# Reshaping a nanobody against a zinicin-like metallopeptidase

The target is a zinicin-like metallopeptidase from Actinomycetes, possibly a single domain of the full protein. Its site combines a helical surface, where hydrophobic and acidic side chains mix, with a neighboring strand and nearby loops.

Target sequence: MARSRSQRFDALVLEALEPIEQRWHAELTQLDVAVDEVPEVTTTAAEKVVWDDDVVVDANVPLARLVPAGVDRRGLPTRARIVLYRRPLEARARDGTDMADLLHDVLIEQVATYLGLDPDVIEGQ

Starting nanobody: QVQLQESGGGLVQAGGSLRLSCAVSGITFSTYLMYWYRQAPGKQRELVAIIFRSGLKFYADSAKGRFTISRDNTKNTVYLQMDNLKPEDTAVYYCNAMTPSGDYWGQGTQVTVSS

Co-folded model of the target and the binder:
Amino acid sequence: MARSRSQRFDALVLEALEPIEQRWHAELTQLDVAVDEVPEVTTTAAEKVVWDDDVVVDANVPLARLVPAGVDRRGLPTRARIVLYRRPLEARARDGTDMADLLHDVLIEQVATYLGLDPDVIEGQ
Amino acid sequence: QVQLQESGGGLVQAGGSLRLSCAVSGITFSTYLMYWYRQAPGKQRELVAIIFRSGLKFYADSAKGRFTISRDNTKNTVYLQMDNLKPEDTAVYYCNAMTPSGDYWGQGTQVTVSS
């Protein structure tokens, strides 16, 4: 399968997500995962409830962010979402870190934050 | 016999919406991840979205904020709601199930977005 850089990234995210989802599927029914190229700040305050520490950072560069569930401007429920930032993650991986291991660690941290559990519990035995 | 059948494609003006469906038979639908891919002329097939058996959803960057994947396990059907369509969304859209016994693809449904 010929793959662009974006397609290769998506495949690695899927690979990292699958064992987490398999183990935690009942608890993850209301969670989305998405990819953005770079961090953005264009969301309204109502849709972006969080100014807290739900961001995974490396050297002050966001790698991922957990956006909590909430409501849209029509009052309808919105799902929680882990947003992965592709370009920062790729940059970190070129710095000697294996991309698969990096994605696994970031997703474990974000799922742990979502569930309110220790990352070691999410990874399990 | 595994069979995946896409439907819902067509010609639509930019800014419009389409809802694609993929009816699945021959496997235990509720136990597998379901995928939407697309392929534009002269381009590589690319992932659009994945839905896990739990309802966990993954969206590729090209789909964020405009497309919604969903599944109905009682009808053995996966859906792709496509909103605010753009000419660059023009492609054949395929559903896919990757299982231990095989990698199964539908025949595809053409989506054409005119400017």

Residues are numbered sequentially along each chain, without an antibody numbering scheme. The nanobody begins with its CDR2 loop lying against the target's helix around Leu14 and Glu21 and the strand around Val33. All structures and effects on binding here are computed predictions, not measurements.

## Tyr35→Ile

The binder's Tyr35, in CDR1, only grazes target Leu14. Introducing isoleucine gives a predicted affinity that is improved, and this mutant becomes the running best.

Ile35 is just as marginal a contact, but new hydrogen bonds appear elsewhere: from the binder's Ser54 backbone to target Glu21, and between the backbones of binder Lys57 and target Leu31. The smaller side chain may let CDR2 settle more closely.

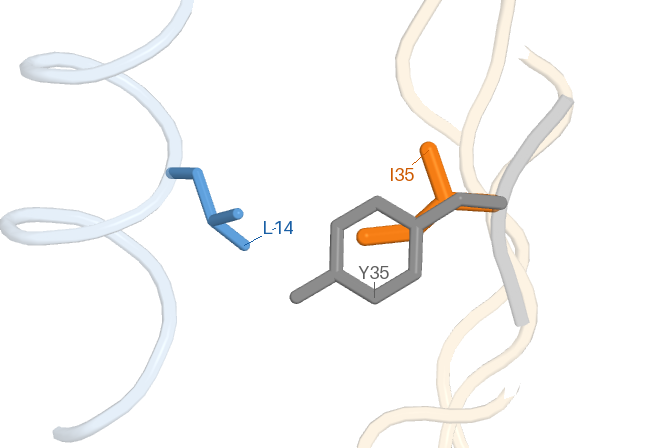
Tyr35→Ile beside Leu14, with the old side chain in gray, the new one in orange and the target in blue. The close-ups each come from a single predicted structure, whose polar contacts are dashed; some don't hold up in repeat predictions, and the text doesn't count them.

## Met98→Gly

In the binder's CDR3, Met98 brushes target Leu14 and Glu18. After replacement with glycine, predicted binding remains comparable, so methionine stays. Gly98 makes no lasting contact, suggesting that those light touches contribute little.

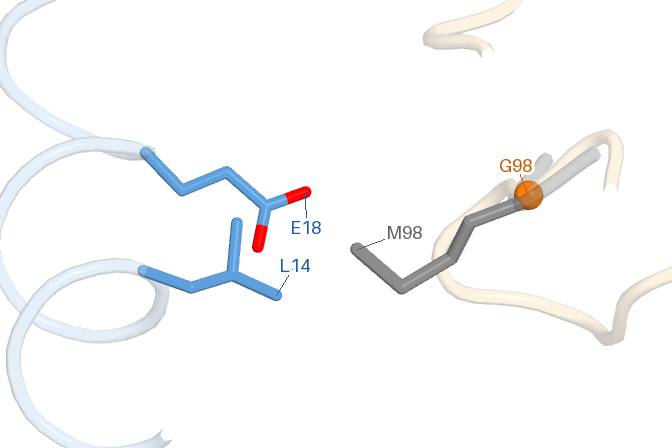
Met98→Gly near target Leu14 and Glu18.

## Leu56→Phe

Leu56, in CDR2, rests against the target's Leu17, Glu21 and Leu31. With phenylalanine here, binding is expected to fall sharply relative to the running best. The mutant has no reliable predicted placement on the target. The space between helix and strand probably suits leucine's branched shape better than a broad ring.

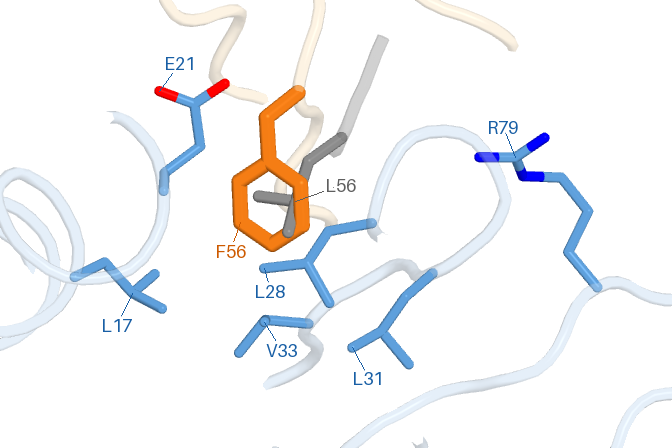
Leu56→Phe among target residues including Leu17, Glu21 and Leu31.

## Asp103→Ser

The binder's Asp103, in CDR3, has no persistent contact with the target. Following its replacement with serine, the complex shows essentially unchanged predicted binding, and aspartate is retained. Ser103 also stays clear of the target, so this charge seems unimportant to the interface.

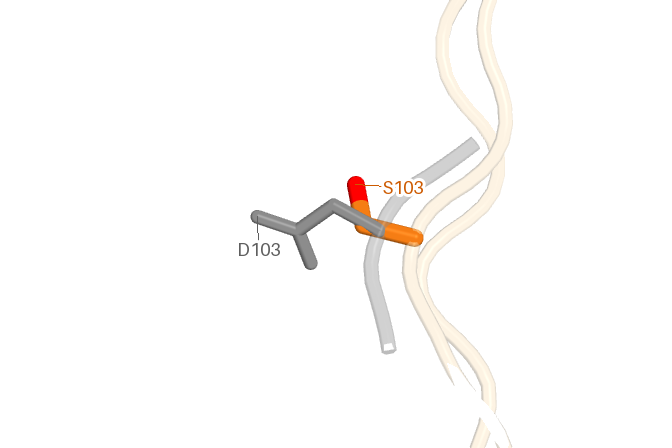
Asp103→Ser, with no target residue close enough to draw.

## Phe58→Lys

Phe58, in CDR2, spans the target's helix and strand, touching Asp10, Val13, Val33 and Val35. The predicted verdict on the lysine mutant is a severely impaired binder. Its position on the target becomes uncertain. Although Asp10 offers an opposite charge, the valines probably need a broad nonpolar partner.

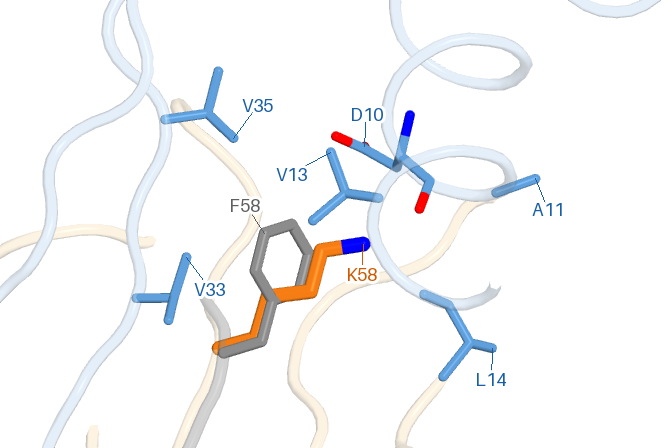
Phe58→Lys, overlaid on the earlier pose, with target residues including Asp10, Val13, Val33 and Val35.

## Ser54→Ile

The binder's Ser54, in CDR2, hydrogen-bonds to target Glu21 through both side chain and backbone, and nestles against Glu21 and His25. Isoleucine here gives a predicted affinity that is badly compromised. No dependable binding arrangement emerges. Losing the hydroxyl while adding bulk is the likely problem.

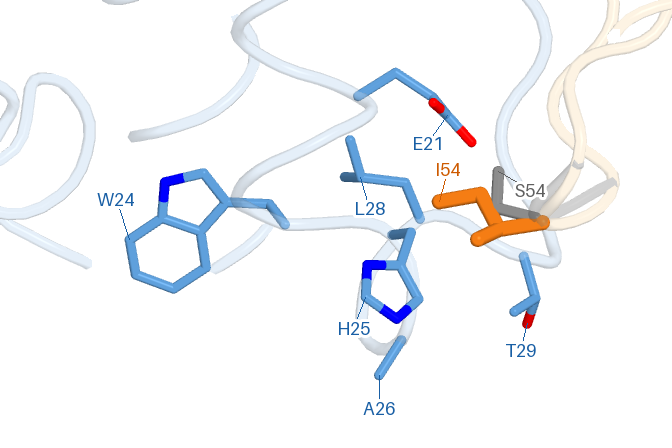
Ser54→Ile, overlaid on the earlier pose, near target residues including Glu21, Trp24 and His25.

## Ser54→Asn

Asparagine offers a polar replacement for the same serine beside target Glu21 and His25. Predicted binding deteriorates greatly, again without a trustworthy pose. An amide can donate hydrogen bonds, but its longer reach may not match the spacing that suits serine.

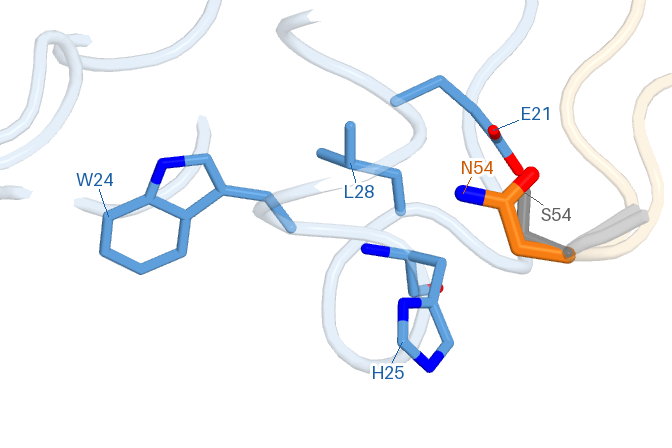
Ser54→Asn, overlaid on the earlier pose, with target Glu21, Trp24, His25 and Leu28.

## Ser54→His

Histidine puts a polar ring where the binder's serine bonds to target Glu21. Binding is expected to drop far below the running best, and the complex is poorly defined. Together, these replacements suggest that the position needs small size and a precisely placed hydroxyl, so Ser54 stays.

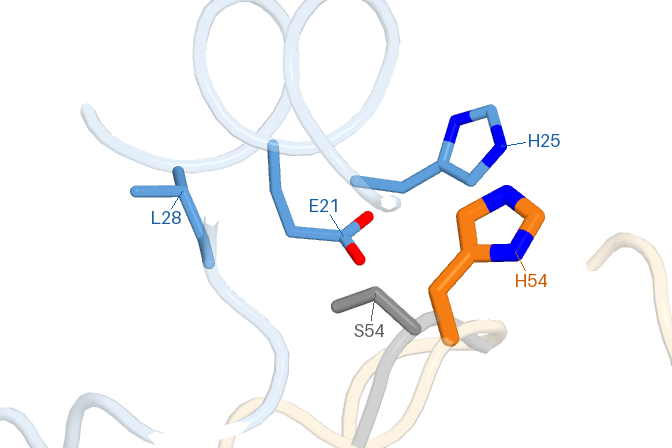
Ser54→His next to target Glu21, His25 and Leu28.

## Phe58→Leu

Leucine keeps a hydrophobic side chain where the binder's Phe58 covers target Asp10, Val13, Val33 and Val35. Following this replacement, the modelled complex shows heavily impaired binding. It cannot be placed with confidence. With both lysine and leucine falling short, the ring's size and flat shape appear to matter beyond hydrophobicity alone.

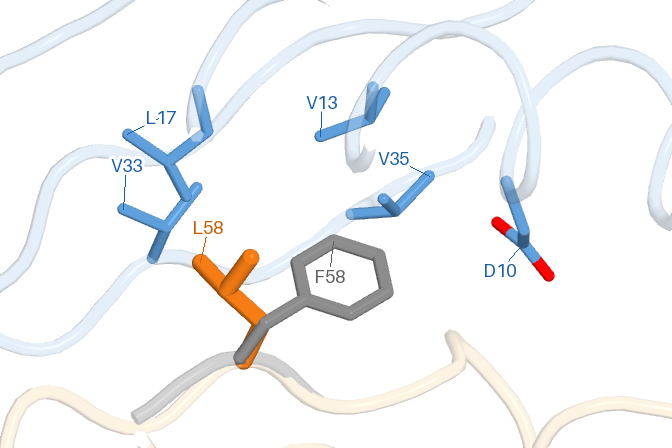
Phe58→Leu, overlaid on the earlier pose, with target Asp10, Val13, Leu17, Val33 and Val35.

## Arg53→Tyr

Arg53, in CDR2, makes only glancing contact with target Glu21 and Gln22. The tyrosine mutant is predicted to be a much weaker binder. It has no convincing pose, which the loss of such faint contacts hardly explains. A bulky ring may disturb the loop next to Ser54.

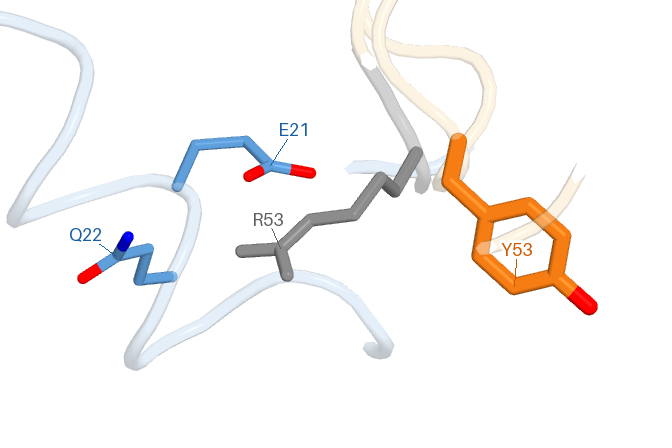
Arg53→Tyr near target Glu21 and Gln22.

## Leu56→Arg

Arginine brings a long, charged side chain to where the binder's Leu56 meets target Leu17, Glu21 and Leu31. The resulting predicted affinity is severely compromised, and the docking is unresolved. Any attraction to Glu21 is probably outweighed by a poor fit between the target's leucines.

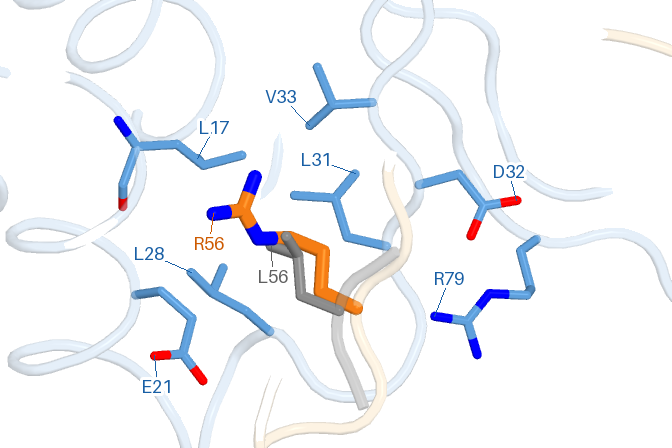
Leu56→Arg, overlaid on the earlier pose, among target residues including Leu17, Glu21, Leu31 and Arg79.

## Arg53→Pro

Proline takes the place of the binder's Arg53, which skims target Glu21 and Gln22. Predicted binding improves greatly, and the new running best carries Ile35 and Pro53.

Pro53 itself only brushes target Glu21 and His25, while the binder's Leu47 gains contact with target Asp10. Proline restricts backbone motion, so it may hold CDR2 in a shape that suits the site.

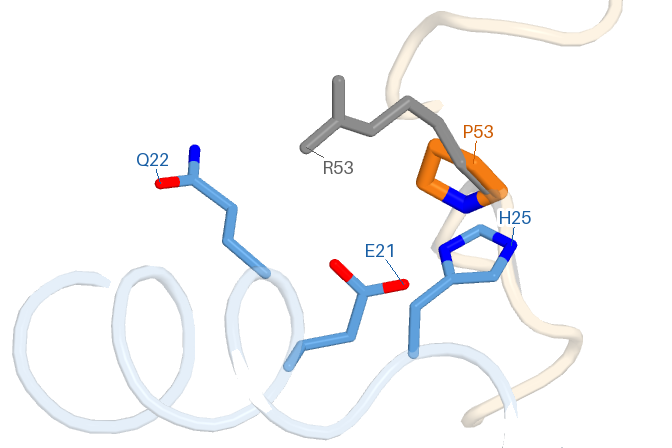
Arg53→Pro with target Glu21, Gln22 and His25.

## Phe52→Leu

Phe52, in CDR2, lies along the target helix against Leu14, Leu17, Glu18 and Glu21. With leucine instead, binding is expected to decrease steeply from the running best. No well-defined complex is predicted. The smaller side chain probably cannot cover this much of the helix.

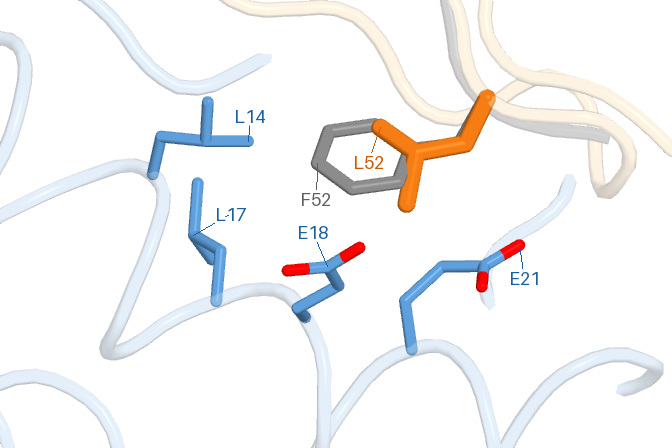
Phe52→Leu, overlaid on the earlier pose, with target Leu14, Leu17, Glu18 and Glu21.

## Pro53→His

The binder's Pro53 sits lightly against target Glu21 and His25. Following replacement with histidine, the complex shows much poorer predicted binding, so proline stays.

His53 just reaches Glu21, and the backbone hydrogen bond between binder Tyr59 and target Val35 disappears. As with tyrosine, an aromatic ring may shift the loop, and here proline's restraint is lost too.

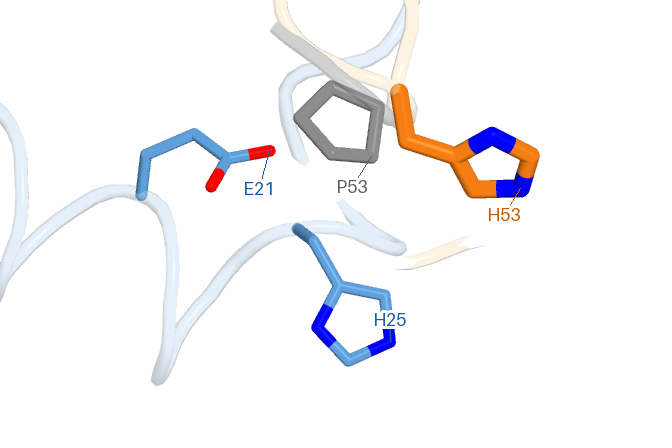
Pro53→His beside target Glu21 and His25.

## Leu56→Ser

In the running best, Leu56 contacts target Glu21 and Leu31. The predicted verdict for serine here is a far weaker binder, with no secure placement. Serine probably leaves the space underfilled. Taken with phenylalanine and arginine, this points to a need for a medium-sized, nonpolar side chain.

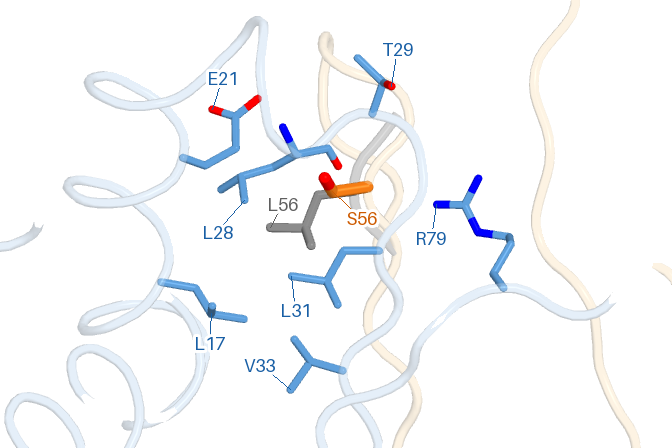
Leu56→Ser, overlaid on the earlier pose, among target residues including Leu17, Glu21 and Leu31.

## Lys57→Arg

Lys57, in CDR2, forms backbone hydrogen bonds with target Leu31 and Val33 and lies against the similarly charged Arg79. Introducing arginine gives a predicted affinity that is improved, and the replacement is kept.

Arg57 preserves those backbone bonds, packs against target Asp32 and forms a salt bridge with it. Its broad guanidinium group seems better placed to reach that carboxylate. This apparently outweighs the lingering proximity of Arg79 and the loss of the contact between binder Leu47 and target Asp10.

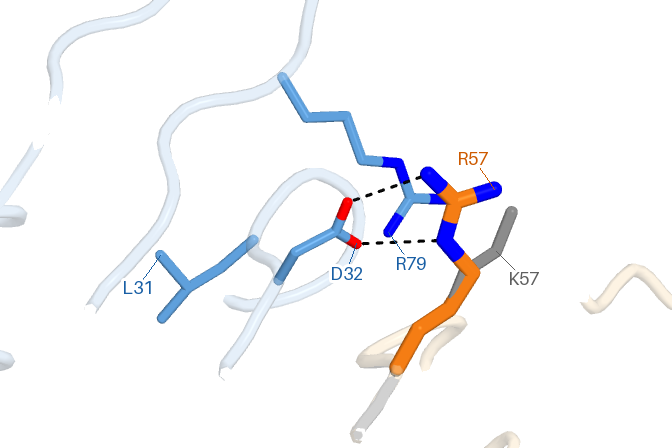
Lys57→Arg with target Leu31, Asp32 and Arg79.

## The resulting nanobody

The best design combines Tyr35→Ile, Arg53→Pro and Lys57→Arg. It is predicted to bind far better than the starting nanobody, with a confidently modelled interface.

Final sequence: QVQLQESGGGLVQAGGSLRLSCAVSGITFSTYLMIWYRQAPGKQRELVAIIFPSGLRFYADSAKGRFTISRDNTKNTVYLQMDNLKPEDTAVYYCNAMTPSGDYWGQGTQVTVSS

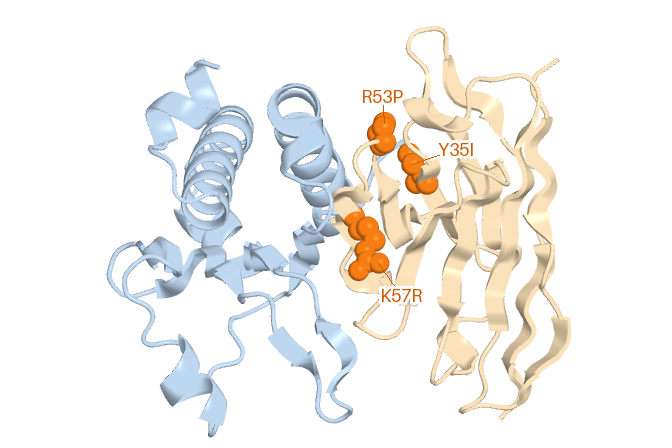
The whole final complex, with the target in pale blue, the binder in pale orange and the changed side chains as orange spheres.

## What this target wants

The predictions favor an interface carried by CDR2. Binder positions 52 and 58 suit phenylalanine, one covering the target helix around Leu14 and Leu17, the other bridging Val13 to Val33 and Val35. Position 54 suits a small serine bonded to target Glu21, and position 56 a leucine against target Leu31. The backbones of binder residues 57 and 59 pair with the target strand, with arginine at 57 adding a salt bridge to Asp32.

Around that core, the predictions favor proline at 53 and isoleucine at 35, probably for their effects on how the loop sits. The CDR3 replacements tried at 98 and 103 make little difference. They argue against shrinking either phenylalanine, enlarging Ser54, changing the size or polarity of Leu56, or putting an aromatic ring at 53. Positive charge is disfavored at 56 and 58, even with acidic target residues close by.